# Antibody mutations against a Capnocytophaga Fic family protein

Target, a Fic family protein from Capnocytophaga: QGVENSRSKTQGVKRQGVKRQGVEKARSNKKEKIIERIIAFCQEPHTLQEIAQELGFSDRYKMKRKYINPLLGDVLQMTSVESKNAPTQKYVVISK

Starting antibody Fv, with heavy (HC) and light (LC) chains each numbered sequentially: VH: EVQLVESGGGLIQPGGSLRLSCAASGFTISDSHMSWVRQAPGKGLEWVSVIQSEDETGYADSVKGRFTISRDNSKNTLYLQMSSLRAEDTAVYYCARRPQDGKGYWGQGTMVTVSS VL: DIQMTQSPFTLSASVGDRVTITCRASQSIIRLLNWYQQKPGKAPKLLIYAASRLQSGVPSRFSGSESGTDFTLTISSLQPEDFATYYCQQSFDTPYTFGQGTKVEIK

A model of the two together, with the target as the first chain:
Amino acid sequence: QGVENSRSKTQGVKRQGVKRQGVEKARSNKKEKIIERIIAFCQEPHTLQEIAQELGFSDRYKMKRKYINPLLGDVLQMTSVESKNAPTQKYVVISK
Amino acid sequence: EVQLVESGGGLIQPGGSLRLSCAASGFTISDSHMSWVRQAPGKGLEWVSVIQSEDETGYADSVKGRFTISRDNSKNTLYLQMSSLRAEDTAVYYCARRPQDGKGYWGQGTMVTVSS
Amino acid sequence: DIQMTQSPFTLSASVGDRVTITCRASQSIIRLLNWYQQKPGKAPKLLIYAASRLQSGVPSRFSGSESGTDFTLTISSLQPEDFATYYCQQSFDTPYTFGQGTKVEIK
Repeated sequence: QGVENSRSKTQGVKRQGVKRQGVEKARSNKKEKIIERIIAFCQEPHTLQEIAQELGFSDRYKMKRKYINPLLGDVLQMTSVESKNAPTQKYVVISK
Repeated sequence: EVQLVESGGGLIQPGGSLRLSCAASGFTISDSHMSWVRQAPGKGLEWVSVIQSEDETGYADSVKGRFTISRDNSKNTLYLQMSSLRAEDTAVYYCARRPQDGKGYWGQGTMVTVSS
Repeated sequence: DIQMTQSPFTLSASVGDRVTITCRASQSIIRLLNWYQQKPGKAPKLLIYAASRLQSGVPSRFSGSESGTDFTLTISSLQPEDFATYYCQQSFDTPYTFGQGTKVEIK
């Protein structure tokens, strides 16, 4: 079904007979926790560096590719469309 | 107006190769997350592959190693290179723009039939 | 993989009815859920993204909501053009799996 980018760390990779990945994922999901923290932090606009510092990532561009880019347009938006990669670019939760 | 137009489908033997194209207009494909989604006759929707705006890709396990998603930004066109085709790959293949800013769009689909 | 379980598989309804379709995710997907409508022989059409946001041009009788891992598509007053098959899809993590579909039929 494709590559799963989030992993549960509570048991090994093998699952019991009828057990589904979903049950393991419902108990713990590292990606879910990271995204929840991003959403909480980005209730106000923040730069990529500020987000990385808040979450403890040393490589802000890797963090952007893994966790920010997939949320753009659904959950997060950029505050400036003219300066996509500028260090002053900020990211904020889309509100209605 | 946004349009996505798939082409390149057809009848192919098992083990064969085929490249699907999706010509985009009304938006810049390099700025978008694009997916291929397929639907076998009489069945539900199955996600196949994604290419994100910074060229990160993902694949369904059923096609990994056999299919390659790519795009040509100068032609504003998305591709799906399919190889080692199997009967279970028979489906209508859609290209789709991930919903962004209330603008999620799908093409009309192109039929791929894998049969001897 | 994240499994998306839709219910019911088939639903019979009359014009004017309130219709509710449920999709359950096998884990948290943090509102990253889409709803699609598909009519026979046509491509799917996006109705709702991010669990509750309407796609441009979608009538306001369509709405989406969530509670934990349960997601709901509601049609407040069913119209003749709403008889179709509806799919949910999670966009949280690859593979971006779809539910099995719910066919809404005329009663």

All structures and binding effects here are model predictions, not experimental findings.

## Design 1: LC S52A

Problem: Characterise the effect of LC S52A on binding.

Solution: Neutral: predicted binding is essentially unaltered. Neither serine nor alanine at this CDR-L2 position keeps steady contact with the target. The pose shifts, but the starting design remains the parent.

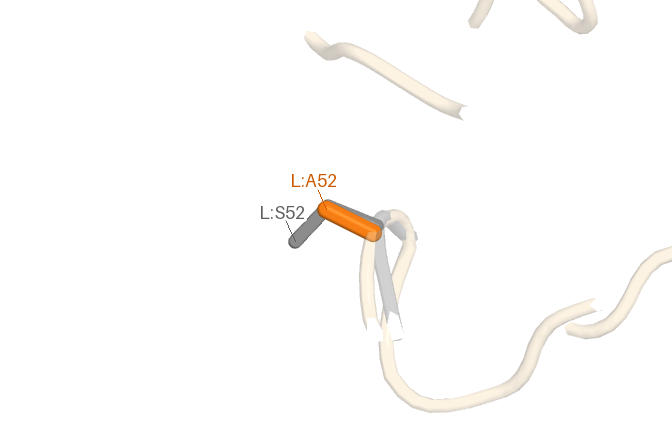
LC S52A, with the old side chain gray and the new one orange; target residues, blue in close-ups, are too distant to appear. Here and below, any dashes link polar atoms that lie close in one sampled model; the description keeps to bonds found in a majority of the models.

## Design 2: LC I30Y

Problem: Identify the impact of LC I30Y on binding strength.

Solution: Predicted strength decreases. In CDR-L1, Ile30 rests against Glu32, Ile35 and Glu36 of a target helix. Tyrosine yields no reliable pose, perhaps because its ring is too bulky, and is dropped.

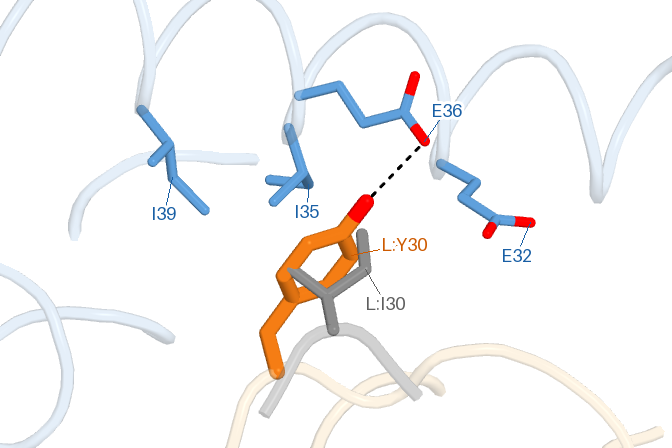
LC I30Y with target Glu32, Ile35, Glu36 and Ile39.

## Design 3: LC R31I

Problem: Does LC R31I reduce affinity for the target?

Solution: No, predicted affinity increases. Arg31 in CDR-L1 only grazes target Ile39 and Val75, whereas isoleucine packs against Val75. A nonpolar side chain probably suits this hydrophobic patch better than a charge. Although the pose shifts and neighbouring LC residues lose some packing, this design becomes the parent.

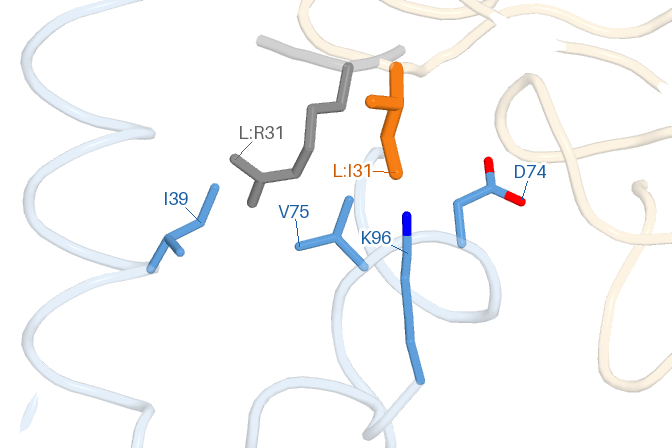
LC R31I with target Ile39, Asp74, Val75 and Lys96.

## Design 4: HC S53L/LC I30V

Problem: Is binding worse or better with HC S53L/LC I30V?

Solution: Better, by prediction. In CDR-H2, Leu53 meets target Asn69, where serine had no lasting contact. LC Val30 keeps target Glu32 and Ile35 and adds Glu36. The pose shifts, and HC His33 gains a hydrogen bond to the Asn69 backbone. Either mutation could be responsible, and both enter the parent.

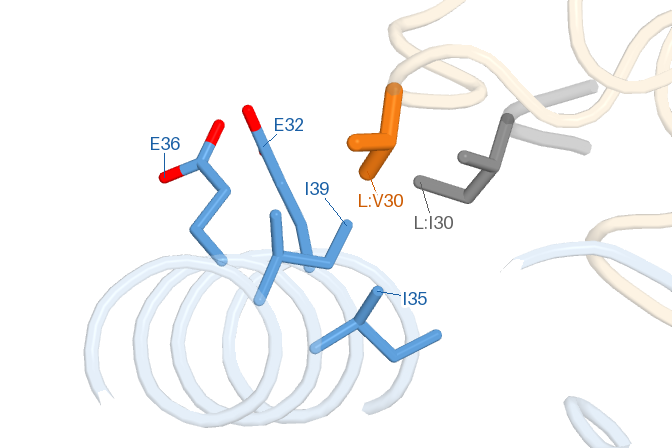
LC I30V with target Glu32, Ile35, Glu36 and Ile39.

## Design 5: LC S28I/D93E

Problem: Characterise the effect of LC S28I/D93E on binding.

Solution: Neutral: modelled binding hardly changes. Position 28 in CDR-L1 loses its hydrogen bond to target Glu32 but still lies against it. In CDR-L3, Glu93 preserves aspartate's salt bridge to target Lys31. The parent stays.

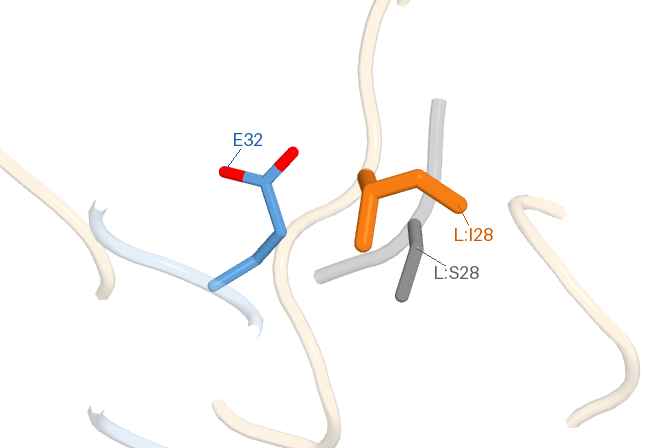
LC S28I with target Glu32.

## Design 6: HC L53T/R98K

Problem: Identify the impact of HC L53T/R98K on binding strength.

Solution: Predicted strength is about the same. Thr53 only brushes target Asn69, which leucine packed against. In CDR-H3, Lys98 keeps arginine's salt bridge to target Asp74 and hydrogen bond to the Pro70 backbone, adding one to the Leu72 backbone. Gains and losses may cancel, and neither mutation is kept.

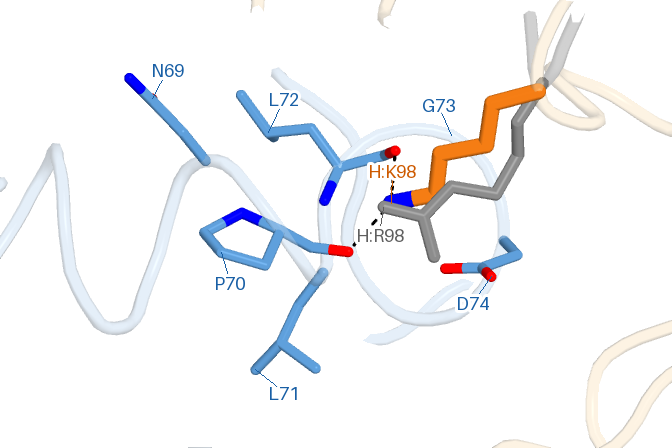
HC R98K with target Asn69 through Asp74.

## Design 7: LC L32F

Problem: Does LC L32F reduce affinity for the target?

Solution: Yes, predicted affinity falls sharply. Leu32 in CDR-L1 sits against target Leu71 and Val75, and phenylalanine also reaches Ile35 and Asp74. However, LC Val30 loses Ile35, and hydrogen bonds from HC Glu54 to Asn69 and LC Ser91 to Asp74 disappear. The ring may crowd its neighbours, and leucine stays.

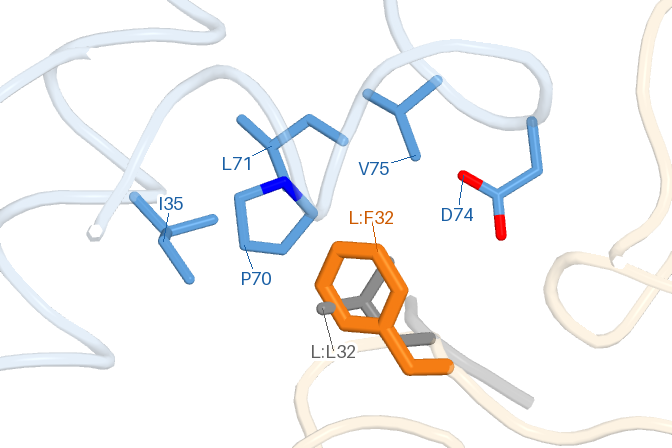
LC L32F with target Ile35, Leu71, Asp74 and Val75.

## Design 8: HC E56I/LC F92W

Problem: Is binding worse or better with HC E56I/LC F92W?

Solution: Worse, by prediction. Position 56 in CDR-H2 only skims target Arg65 before and after. In CDR-L3, Trp92 keeps phenylalanine's backbone hydrogen bond to target Lys31 and its packing on Lys31, Glu32 and Ile35. The contacts do not explain the decline, and both mutations are discarded.

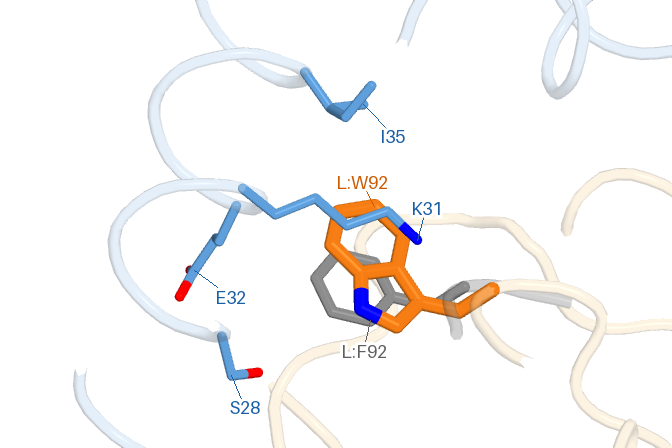
LC F92W with target Ser28, Lys31, Glu32 and Ile35.

## Design 9: LC V30I

Problem: Characterise the effect of LC V30I on binding.

Solution: Neutral: predicted binding holds steady. Both side chains touch target Glu32, Ile35 and Glu36. Since this reversion costs little, the gain in design 4 probably owes more to HC S53L. The parent keeps valine.

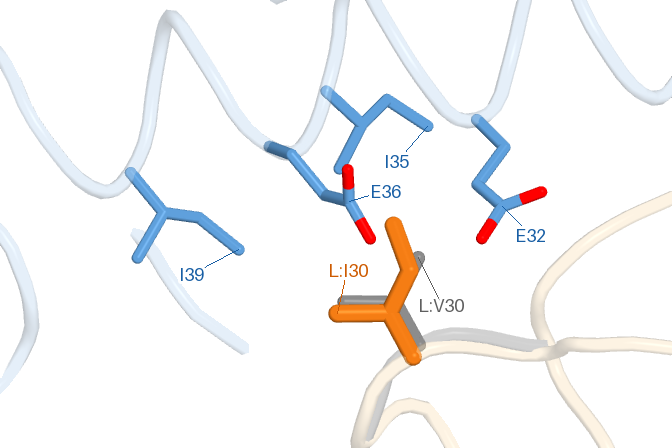
LC V30I with target Glu32, Ile35, Glu36 and Ile39.

## Design 10: LC F92W/D93Y

Problem: Identify the impact of LC F92W/D93Y on binding strength.

Solution: Predicted strength drops steeply. The parent's Phe92 lies on the target helix while Asp93 pairs with target Lys31. With two large aromatics here, no dependable pose emerges. Their combined bulk may be excessive, though their separate effects are unknown. Neither is kept.

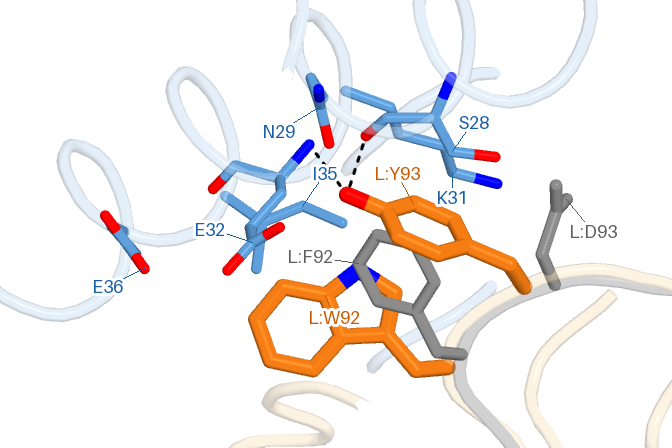
LC F92W/D93Y with target Lys31, Glu32, Ile35 and Glu36.

## Design 11: LC D93S

Problem: Does LC D93S reduce affinity for the target?

Solution: No, predicted affinity seems steady. Serine gives up the salt bridge and scarcely reaches target Lys31, and the pose shifts. That bridge therefore looks dispensable, so its loss alone is unlikely to explain design 10. The parent is unchanged.

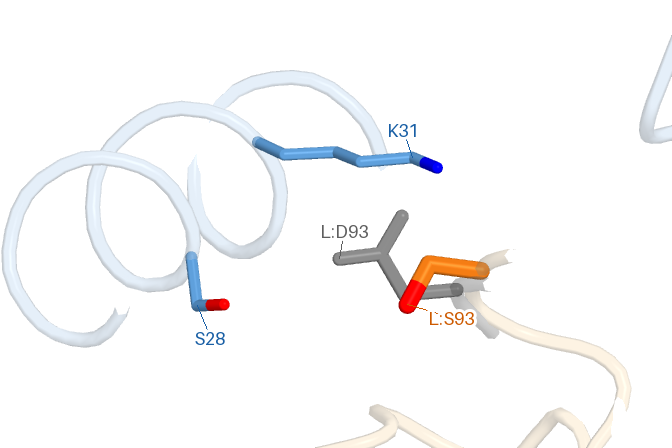
LC D93S with target Ser28 and Lys31.

## Design 12: HC D101N/LC S28N

Problem: Is binding worse or better with HC D101N/LC S28N?

Solution: Better, by prediction. In CDR-H3, Asn101 makes a backbone-to-backbone hydrogen bond with target Gly73, where the parent's aspartate had no stable contact. Removing a negative charge near target Asp74 may help. LC Asn28 stays against target Glu32 without serine's hydrogen bond. Neither mutation is tested alone, and both join the parent.

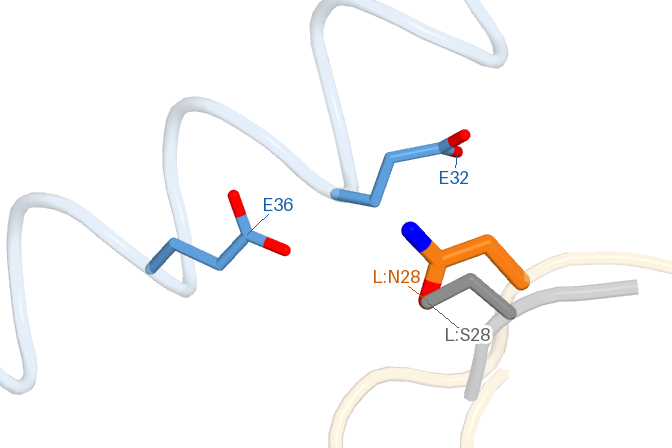
LC S28N with target Glu32 and Glu36.

## Design 13: HC E54D

Problem: Characterise the effect of HC E54D on binding.

Solution: Unfavourable: predicted binding suffers. Glu54 in CDR-H2 forms a salt bridge with target Lys64, packs against Arg65 and hydrogen bonds to Asn69. Aspartate retains only the packing, probably because it is too short in this setting. Glutamate stays.

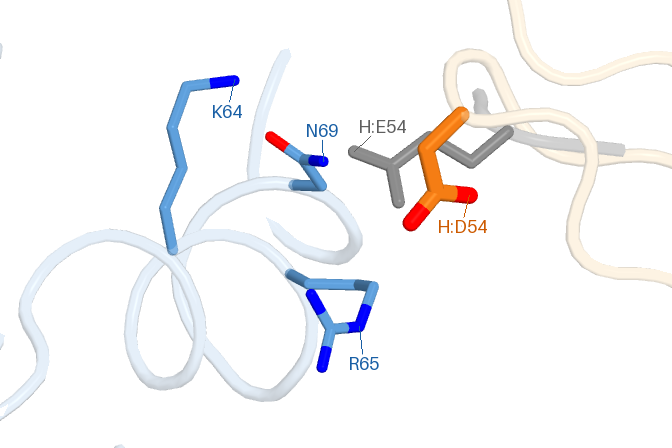
HC E54D with target Lys64, Arg65 and Asn69.

## Design 14: HC E54D/LC S91T

Problem: Identify the impact of HC E54D/LC S91T on binding strength.

Solution: Predicted strength decreases. HC Asp54 keeps the hydrogen bond to target Asn69 but loses Lys64 and Arg65. In CDR-L3, Thr91 hydrogen bonds to target Asp74, which serine hardly reached. This apparently cannot offset the missing salt bridge, and the pair is dropped.

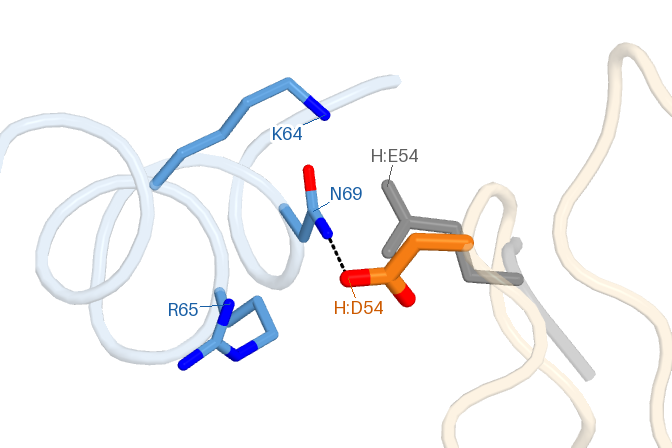
HC E54D with target Lys64, Arg65 and Asn69.

## Design 15: HC E54M

Problem: Does HC E54M reduce affinity for the target?

Solution: Yes, predicted affinity decreases greatly. Methionine loses all of glutamate's interactions, leaving only a faint touch on target Asn69. It has length but no charge, suggesting that this basic patch needs a carboxylate. The parent stands.

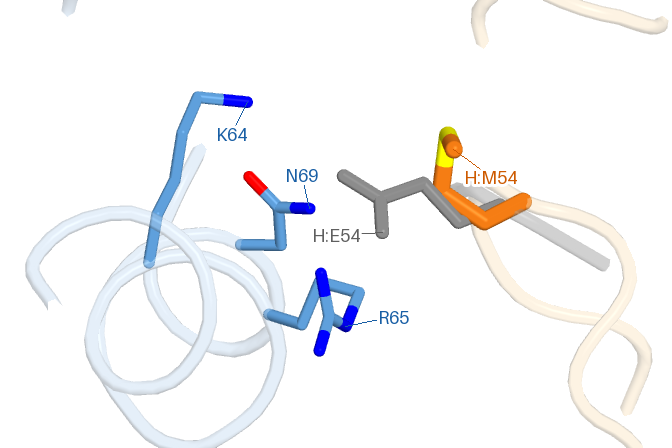
HC E54M with target Lys64, Arg65 and Asn69.

## Design 16: HC H33N/E54D

Problem: Is binding worse or better with HC H33N/E54D?

Solution: Neither; predicted binding is about level. Asn33 in CDR-H1 keeps histidine's hydrogen bond to the target's Asn69 backbone. Asp54 now reaches both Lys64 and Asn69, and HC Glu56 gains a salt bridge to Arg65. Compared with design 13, H33N appears to compensate, perhaps by letting the loop approach more closely. The parent is retained.

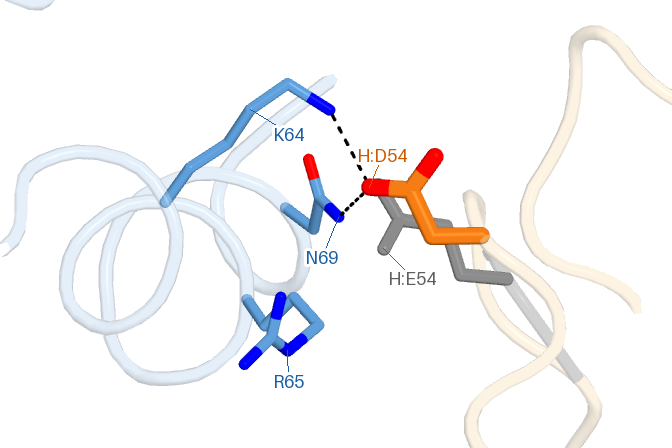
HC E54D with target Lys64, Arg65 and Asn69.

## The final design

Design 12 is the best overall, carrying HC S53L/D101N and LC S28N/I30V/R31I. Its modelled interface is confident, and its predicted binding is far better than the starting design's.

Final sequence: VH: EVQLVESGGGLIQPGGSLRLSCAASGFTISDSHMSWVRQAPGKGLEWVSVIQLEDETGYADSVKGRFTISRDNSKNTLYLQMSSLRAEDTAVYYCARRPQNGKGYWGQGTMVTVSS VL: DIQMTQSPFTLSASVGDRVTITCRASQNIVILLNWYQQKPGKAPKLLIYAASRLQSGVPSRFSGSESGTDFTLTISSLQPEDFATYYCQQSFDTPYTFGQGTKVEIK

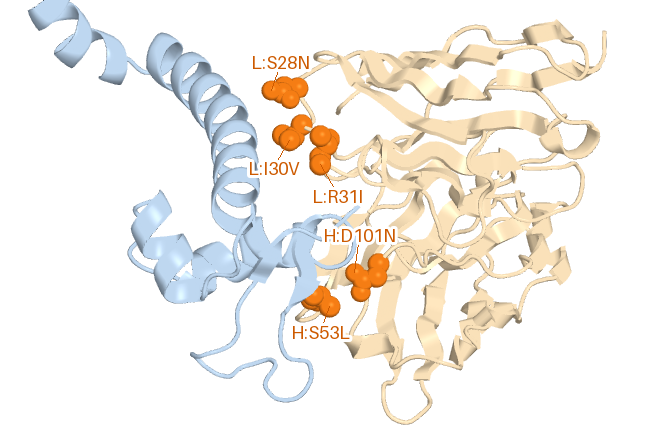
The final complex, with the target pale blue, the binder pale orange and the mutated side chains as orange spheres.

## What this target wants

Against the target's hydrophobic patch of Ile35, Ile39, Leu71 and Val75, the predictions favour moderately sized aliphatic side chains: valine or isoleucine at LC 30, isoleucine at LC 31 and leucine at LC 32. Phenylalanine suits neighbouring LC 92.

At target Lys64 and Asn69, they favour an acid at HC 54 that reaches both, either glutamate or aspartate accompanied by HC Asn33. Leucine beside it at HC 53 probably helps. Target Pro70, Gly73 and Asp74 are well matched by a positive charge at HC 98 and, tentatively, neutral asparagine at HC 101.

LC 28, 52 and 93 appear more forgiving. The predictions argue against aromatics at LC 30 or 32, paired bulky rings at LC 92 and 93, and removing the charge at HC 54.